Editing an antibody against ribosomal protein uL29

The surface this antibody covers on uL29, a large ribosomal subunit protein from Pseudomonadota, is mostly helical and takes in the start of the chain. It mixes acidic and basic side chains with leucines and methionines. All structures and outcomes here are computed rather than measured, so each verdict on binding is a prediction from a modeled interface.

The target sequence is: MSAKDLRTKSAAELQKELLDLRREQFNLRMARATGQAAKPDQFSKVRRNIARLKTVQGEQRRAAKGK

The starting antibody Fv is: VH: EVQLVQSGAEVKKPGSSVKVSCKASGYTSGFRVDSWVRQAPGQGLEWMGEIKTLFEIEYYAQKFQGRVTITADESTSTAYMELSSLRSEDTAVYYCARLEKPEHDSEYWGQGTLVTVSS VL: NFMLTQPHSVSESPGKTVTISCTRSSGKLDPDGIQWYQQRPGSAPTTVIYRGDERPSGVPDRFSGSIDSSSNSASLTISGLKTEDEADYYCQSQPNFTRSRVFGGGTKLTVL

Backbone model:
Amino acid sequence: MSAKDLRTKSAAELQKELLDLRREQFNLRMARATGQAAKPDQFSKVRRNIARLKTVQGEQRRAAKGK
Amino acid sequence: EVQLVQSGAEVKKPGSSVKVSCKASGYTSGFRVDSWVRQAPGQGLEWMGEIKTLFEIEYYAQKFQGRVTITADESTSTAYMELSSLRSEDTAVYYCARLEKPEHDSEYWGQGTLVTVSS
Amino acid sequence: NFMLTQPHSVSESPGKTVTISCTRSSGKLDPDGIQWYQQRPGSAPTTVIYRGDERPSGVPDRFSGSIDSSSNSASLTISGLKTEDEADYYCQSQPNFTRSRVFGGGTKLTVL
């Protein structure tokens, strides 16, 4: 999903979803560590979307400072 | 208020595929999860899978892994479920459900779509 | 993979209280991952409890949910029972490490 869609979200919405994706990342790590089948594409999707969220949060923070 | 409207009933032959749509009317905000649940005649509810729409992260029940594909189109507020290699035991009513995060009290259900698989 | 076991049916008189159990077969039940759904005949399900004990807007407070860690189970309690409460009730839970969800087998509530 593109970062353009994320830019329509509030700072509070972005932070809540970041925490949810971090929980998902932890759950995937725990599943792998306990011998459950890993889903490599899910790891990649979660990691990529966390990076996208952080990028948009940084943009919003810089925009707030510059104003 | 959000209403979910599903595509109409379908009759399919064994070995074919079906694609059911679920369109939301009304405004939806936040991050969404679109789920698919089916119910065979006289039976209980069976979770098939879901998608976190904005992130395109899909989860499928193991029973359906490899046969089901769940997608969503954010621009039209529509989710899709495609089930392939249909068998007679796939005859069921297929429901979509939409949860608007972060609150479960914003969970909406479609009216259901009957899919009949017969030769 | 686990199962959620519910009684097949329960019945009670109007004005009384009924409790429907939902027991997880293996692994610890997540108290915040339990939903309860009501399905009247011919209708789509509706949510009556989420996160174990929370009610969506519009659901009467006579519907309540609880968790019993010692029995690894959740319960739906309906007090002040009314004839319109006659329906099938399903619990749902997700596994701890995936977003896969599991429904219980369902409980038919009859109000006599």

Antibody residues carry H: for the heavy chain or L: for the light chain, and residues without a prefix belong to the target. Numbering runs sequentially along each chain, not by an antibody scheme. Each step edits the reference, meaning the best design so far, and is compared with it.

Step 1 changes F to S at position H:55, in CDR-H2, and R to A at position L:99, in CDR-L3. The phenylalanine lies against E17, L21, N49 and L53, with a backbone hydrogen bond to N49. The arginine forms a salt bridge with D20 and touches E24. The pair comes out far ahead in the prediction and becomes the reference. H:S55 keeps the backbone bond and adds a hydrogen bond to E24, while L:A99 has no lasting contact. The antibody shifts, so that H:L54 gains a backbone bond with M1 and reaches E17 and L21, and H:F31 leaves L6, K9 and E17. Removing the ring may let the neighboring leucine settle in, though this step cannot divide the credit between the edits.

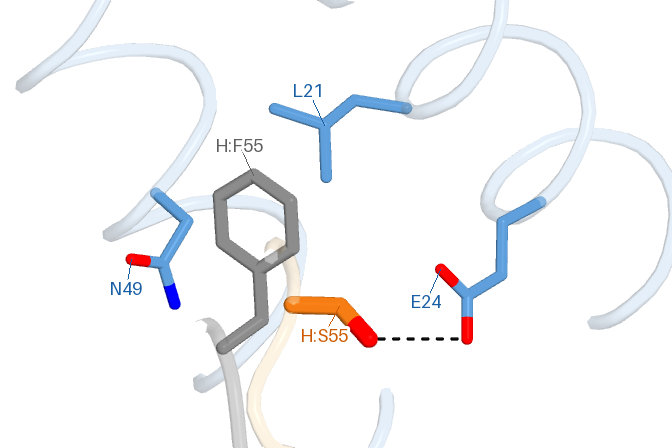
F to S at H:55 is shown near L21, E24 and N49, with the old binder laid onto the new pose, the old side chain gray, the new one orange and target residues blue. Dashes in these pictures mark polar contacts in a single prediction; the description keeps to bonds found in a majority of the models.

Step 2 changes S to Y at position H:55, where serine bonds to E24 and, through the backbone, N49. This is computed to be strongly unfavorable. No reliable bound arrangement emerges. Tyrosine retains a hydroxyl, but carries it on a ring that is probably too large for the site.

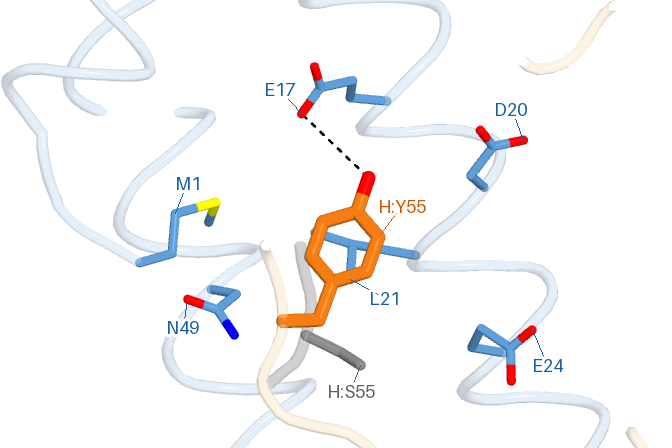
S to Y at H:55 is shown with M1, E17, D20, L21, E24 and N49.

Step 3 changes E to P at position H:56. The glutamate hydrogen bonds to the backbone of M1 and makes a backbone bond to K45. The edit is expected to hurt badly, and the antibody cannot be placed with confidence. Proline lacks an amide hydrogen and restricts backbone rotation, either of which could disrupt this loop.

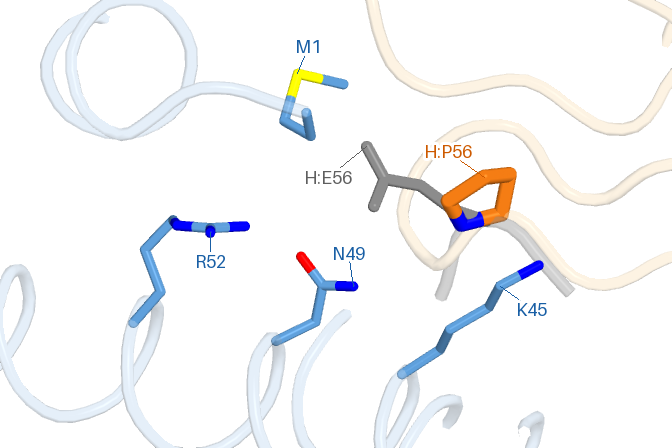
E to P at H:56 is shown with M1, K45, N49 and R52.

Step 4 changes L to Y at position H:54, where leucine nestles against M1, E17 and L21 and bonds backbone to backbone with M1. The variant comes out far behind in the prediction. Its placement is uncertain, possibly because a long, rigid aromatic group cannot fit where leucine does.

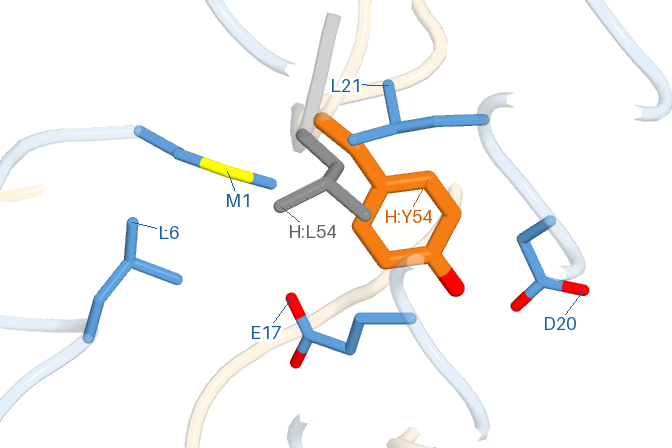
L to Y at H:54 appears beside M1, L6, E17, D20 and L21.

Step 5 combines Y to G at position H:59 with N to G at position L:96. The tyrosine rests on E24 and hydrogen bonds to it, while the asparagine only grazes Q36. Together the edits are computed to be very unfavorable. H:G59 has no stable contact, L:G96 still grazes Q36, and H:I57 trades K45 for L28. Losing the hold on E24 is a plausible cause, although glycines may also loosen both loops.

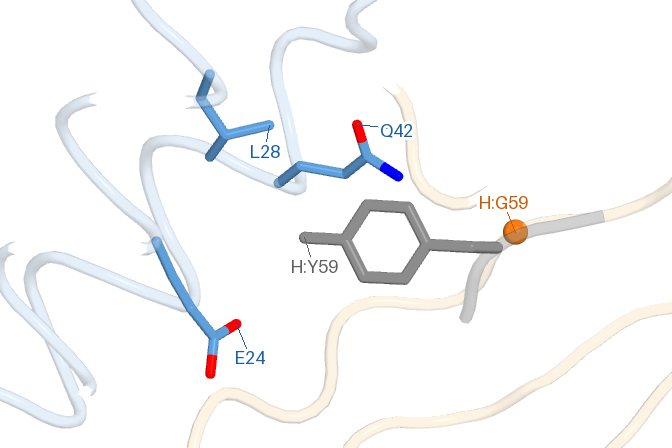
Y to G at H:59 appears beside E24, L28 and Q42.

Step 6 changes S to Q at position H:55, again replacing the partner of E24 and N49. In the prediction it falls far behind, with no dependable pose. Glutamine can form hydrogen bonds too, so polarity alone seems insufficient, and serine's shortness probably matters.

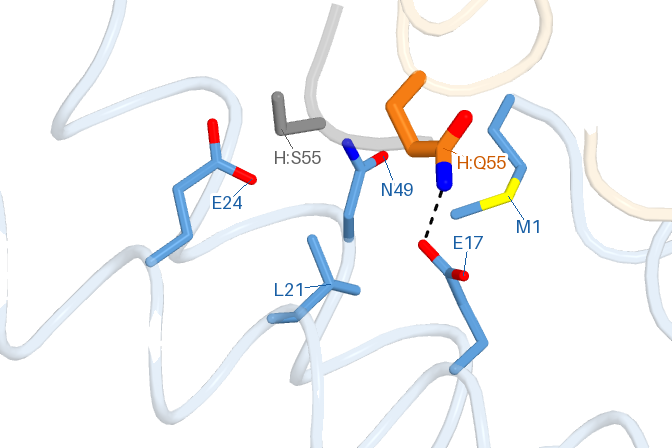
S to Q at H:55 is shown with M1, E17, L21, E24 and N49.

Step 7 changes Y to V at position H:59 and N to F at position L:96, replacing the ring bonded to E24 and the amide that skims Q36. The combination is expected to hurt greatly. The antibody shifts and L:F96 meets R23, but H:V59 holds no consistent contact. Valine offers neither tyrosine's reach nor its hydroxyl, a loss the new light chain contact apparently cannot offset.

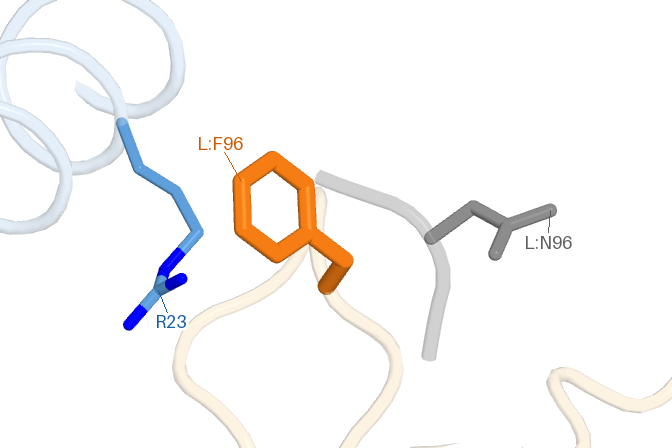
N to F at L:96 is shown beside R23, with the old binder laid onto the new pose.

Step 8 changes K to F at position H:101, in CDR-H3. In the reference, this lysine sits near the similarly charged K9. The edit is expected to help, and it joins those of step 1 in the new reference. H:F101 lies against M1, K9 and E17, while H:K52 gains contact with E24 and H:I57 loses V46. The ring likely both removes a repulsion and covers the methionine and the hydrocarbon stems of the charged residues.

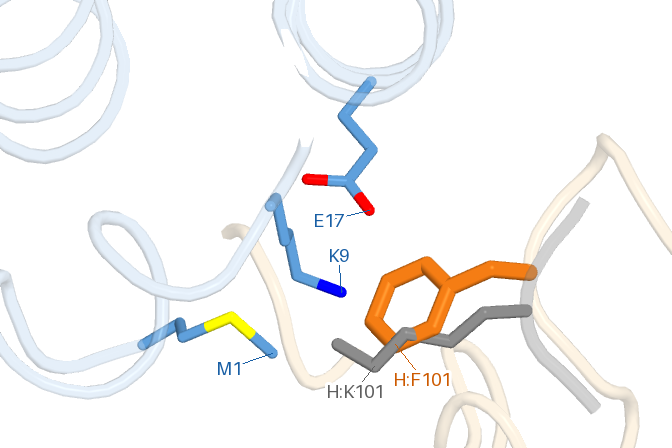
K to F at H:101 appears beside M1, K9 and E17.

Step 9 changes L to V at position H:54, shortening the side chain that touches M1, E17 and L21. The result is computed to be strongly unfavorable. Valine keeps those partners and adds a backbone bond to N49, so its own contacts do not explain the drop. Elsewhere H:F31 gains M1 and L6, but H:F101 loses M1 and E17 and H:K52 loses E24, which suggests a cost in how neighboring residues sit.

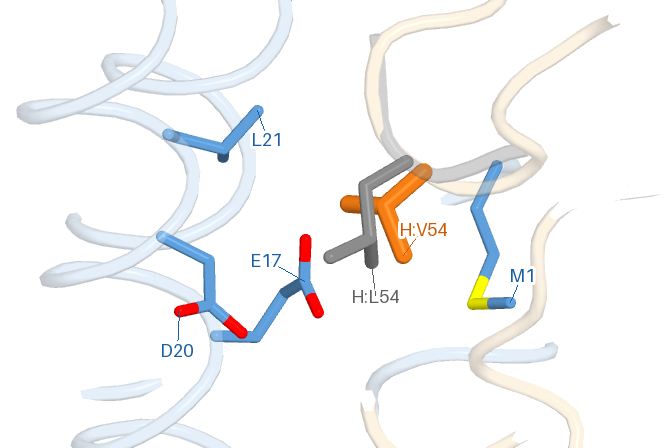
L to V at H:54 is shown with M1, E17, D20 and L21.

Step 10 pairs S to K at position H:55 with F to Y at position H:101. The serine bonds to E24 and N49, and the phenylalanine covers M1, K9 and E17. This design comes out far behind in the prediction and has no trustworthy pose. Lysine might complement the nearby acids, but its length probably crowds the site. The added hydroxyl at H:101 cannot be judged separately.

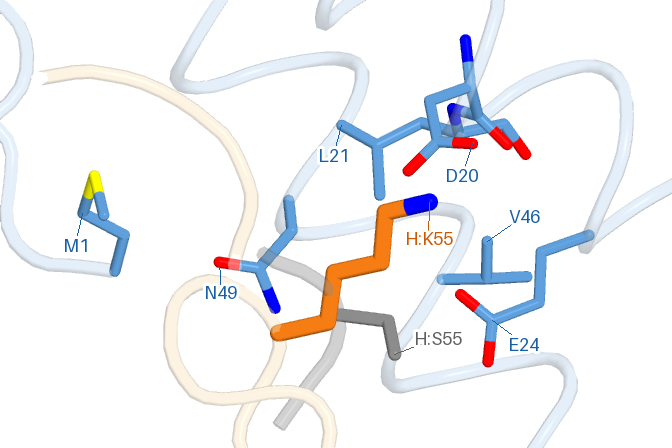
S to K at H:55 is shown near M1, D20, L21, E24, V46 and N49, with the variant laid onto the earlier design's pose.

Step 11 changes I to L at position H:57, which touches Q42 and K45, and F to R at position H:101, which touches M1, K9 and E17. These edits are expected to hurt severely. H:L57 keeps its partners and adds E24, while H:R101 turns to K16 and forms a salt bridge with D20. H:E56 loses its backbone bond to K45, and L:F97 trades M30 for E24. The salt bridge may be worth less than the contacts given up, though either edit could be responsible.

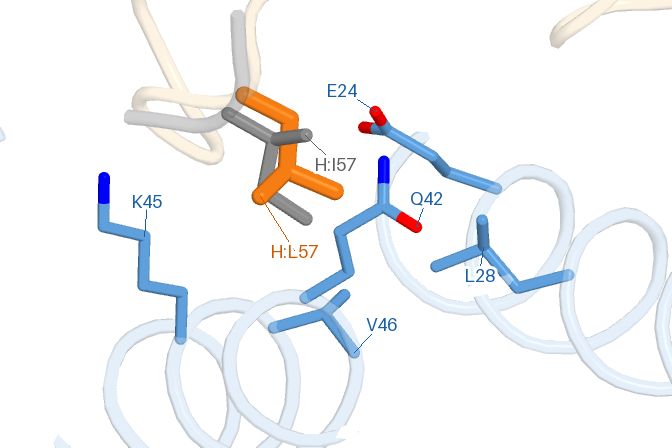
I to L at H:57 appears beside E24, L28, Q42, K45 and V46.

Step 12 changes L to T at position H:54 and P to K at position H:102. The leucine contacts M1, E17 and L21, whereas the proline just brushes K16. The pair is computed to be very unfavorable. H:T54 keeps the backbone bond with M1 and hydrogen bonds to E17, but no longer packs against M1. H:K102 makes a backbone bond to K16. As in step 9, H:F31 gains contacts while H:F101 loses M1 and E17, hinting that short, branched residues at H:54 support that ring poorly.

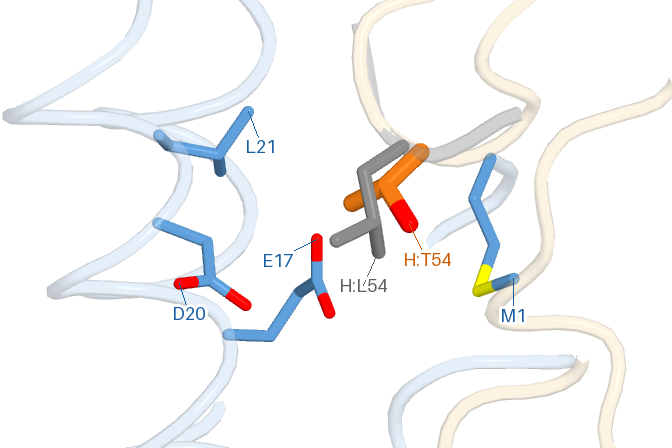
L to T at H:54 is shown with M1, E17, D20 and L21.

Step 13 combines R to Y at position H:32, in CDR-H1, with L to Y at position H:54. The arginine forms a salt bridge with D20, and the leucine sits among M1, E17 and L21. The prediction puts this variant far behind, without a convincing placement. Tyrosine at H:54 does the same alone in step 4, so the cost of removing the salt bridge is unknown.

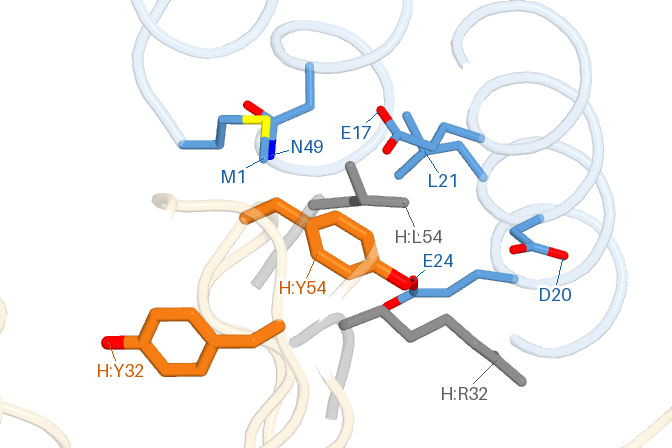
L to Y at H:54 and R to Y at H:32 are shown with M1, E17, D20, L21, E24 and N49.

Step 14 changes T to D at position H:53, whose backbone bonds with that of M1, and F to K at position H:101, removing the ring from M1, K9 and E17. The variant comes out behind in the prediction. H:D53 keeps its backbone bond, but H:L54 loses its own, and H:K101 scarcely reaches E17. Undoing step 8 probably contributes, and the aspartate's share is unclear.

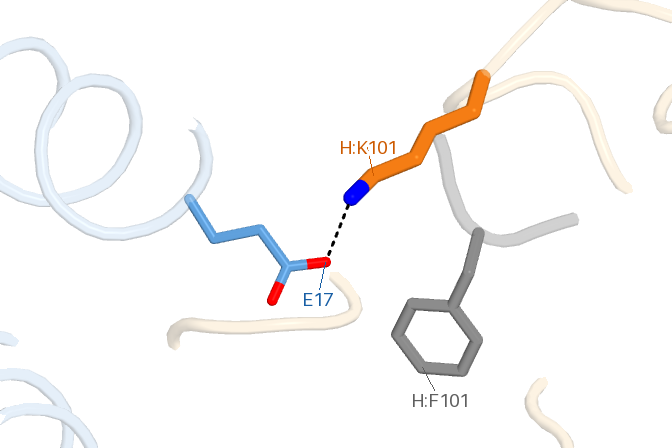
F to K at H:101 is shown beside E17, with the old binder laid onto the new pose.

Step 15 changes L to D at position H:54 and S to W at position H:55, neighbors that between them engage M1, E17, L21, E24 and N49. This is expected to hurt a great deal, and the model finds no credible pose. Aspartate would put negative charge near E17, and tryptophan would likely overfill serine's space.

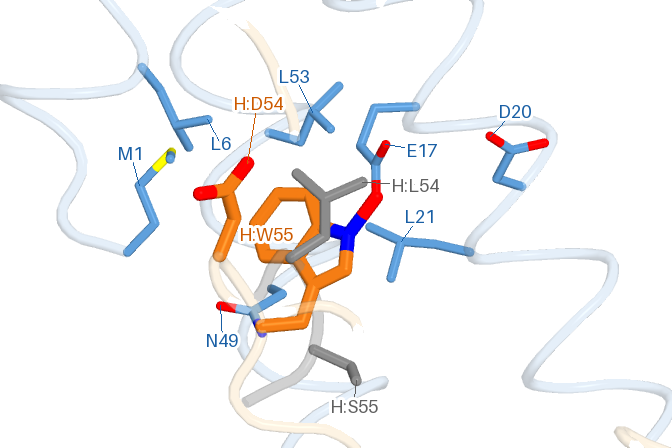
S to W at H:55 and L to D at H:54 appear with M1, L6, E17, D20, L21, N49 and L53.

Step 16 changes Y to N at position H:59, where the tyrosine leans on and bonds to E24. The edit is computed to be strongly unfavorable. H:N59 only skims Q42, and the antibody shifts, bringing H:F31 onto D20 and E24 and breaking the backbone bonds from H:T53 and H:L54 to M1. This single edit suggests that the tyrosine anchors the loop, consistent with steps 5 and 7.

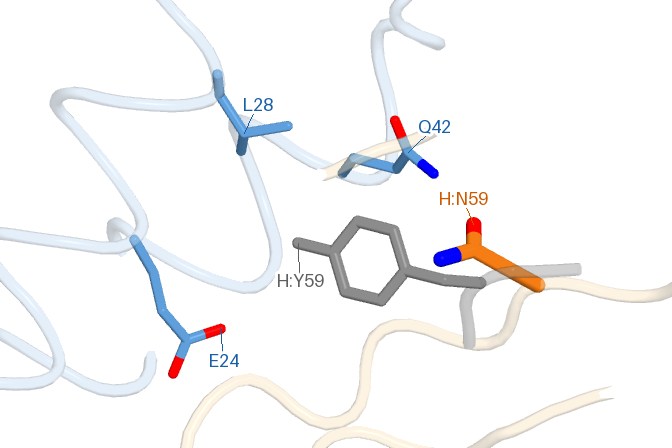
Y to N at H:59 is shown with E24, L28 and Q42.

Step 17 changes S to F at position H:55, putting the starting residue in place of the serine bonded to E24 and N49. It comes out far behind in the prediction, with no well-defined pose. Because L:A99 stays in place, this supports a role for the serine itself in the gain at step 1, although H:101 has also changed since then.

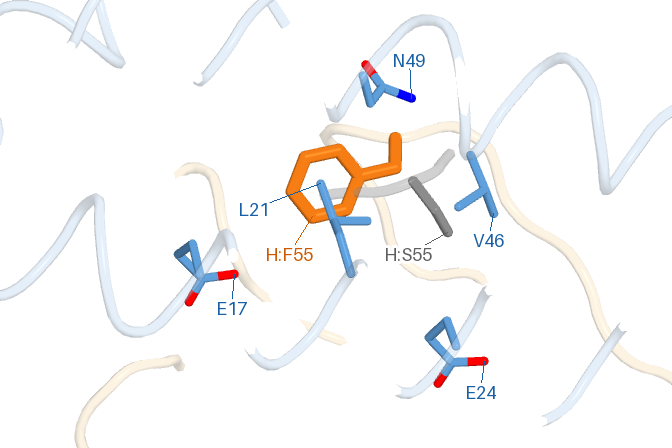
S to F at H:55 appears beside E17, L21, E24, V46 and N49.

The best design overall is the reference from step 8, carrying F to S at position H:55, K to F at position H:101 and R to A at position L:99. It comes out far ahead of the start in the prediction, and its interface is modeled with moderate confidence.

Its sequence is: VH: EVQLVQSGAEVKKPGSSVKVSCKASGYTSGFRVDSWVRQAPGQGLEWMGEIKTLSEIEYYAQKFQGRVTITADESTSTAYMELSSLRSEDTAVYYCARLEFPEHDSEYWGQGTLVTVSS VL: NFMLTQPHSVSESPGKTVTISCTRSSGKLDPDGIQWYQQRPGSAPTTVIYRGDERPSGVPDRFSGSIDSSSNSASLTISGLKTEDEADYYCQSQPNFTASRVFGGGTKLTVL

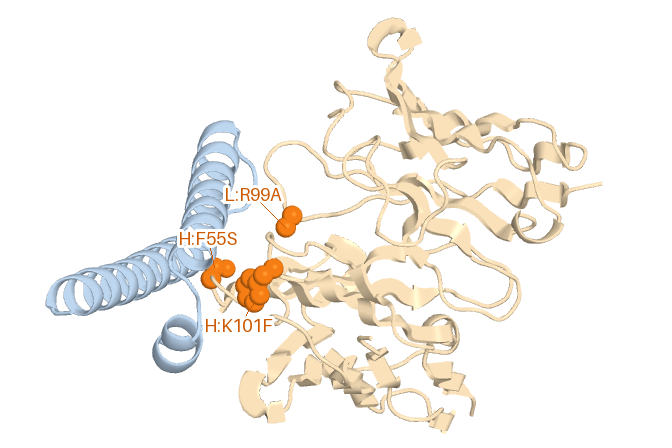
The whole final complex is shown with the target pale blue, the binder pale orange and the side chains that differ from the start as orange spheres.

The predictions favor an interface carried by CDR-H2, with backbone bonds from H:T53 and H:L54 to M1 and from H:S55 and H:E56 to N49 and K45, respectively. They prefer a medium-sized hydrophobic leucine at H:54 against M1, E17 and L21, a small polar serine at H:55, and a tyrosine at H:59 that both touches and hydrogen bonds to E24. At H:101 they prefer an uncharged phenylalanine ring over M1, K9 and E17. The salt bridge from H:R32 to D20 and the contact of L:F97 with F26 and M30 extend the modeled interface, but their separate value, like that of L:A99, is untested.

The same predictions argue against larger residues at H:55, replacing the leucine at H:54 even with valine, proline at H:56 and short side chains at H:59. They also disfavor lysine at H:101, and possibly arginine. On this highly charged surface, they tend to reward a close fit that preserves the loop's backbone bonds over an added salt bridge or hydrogen bond.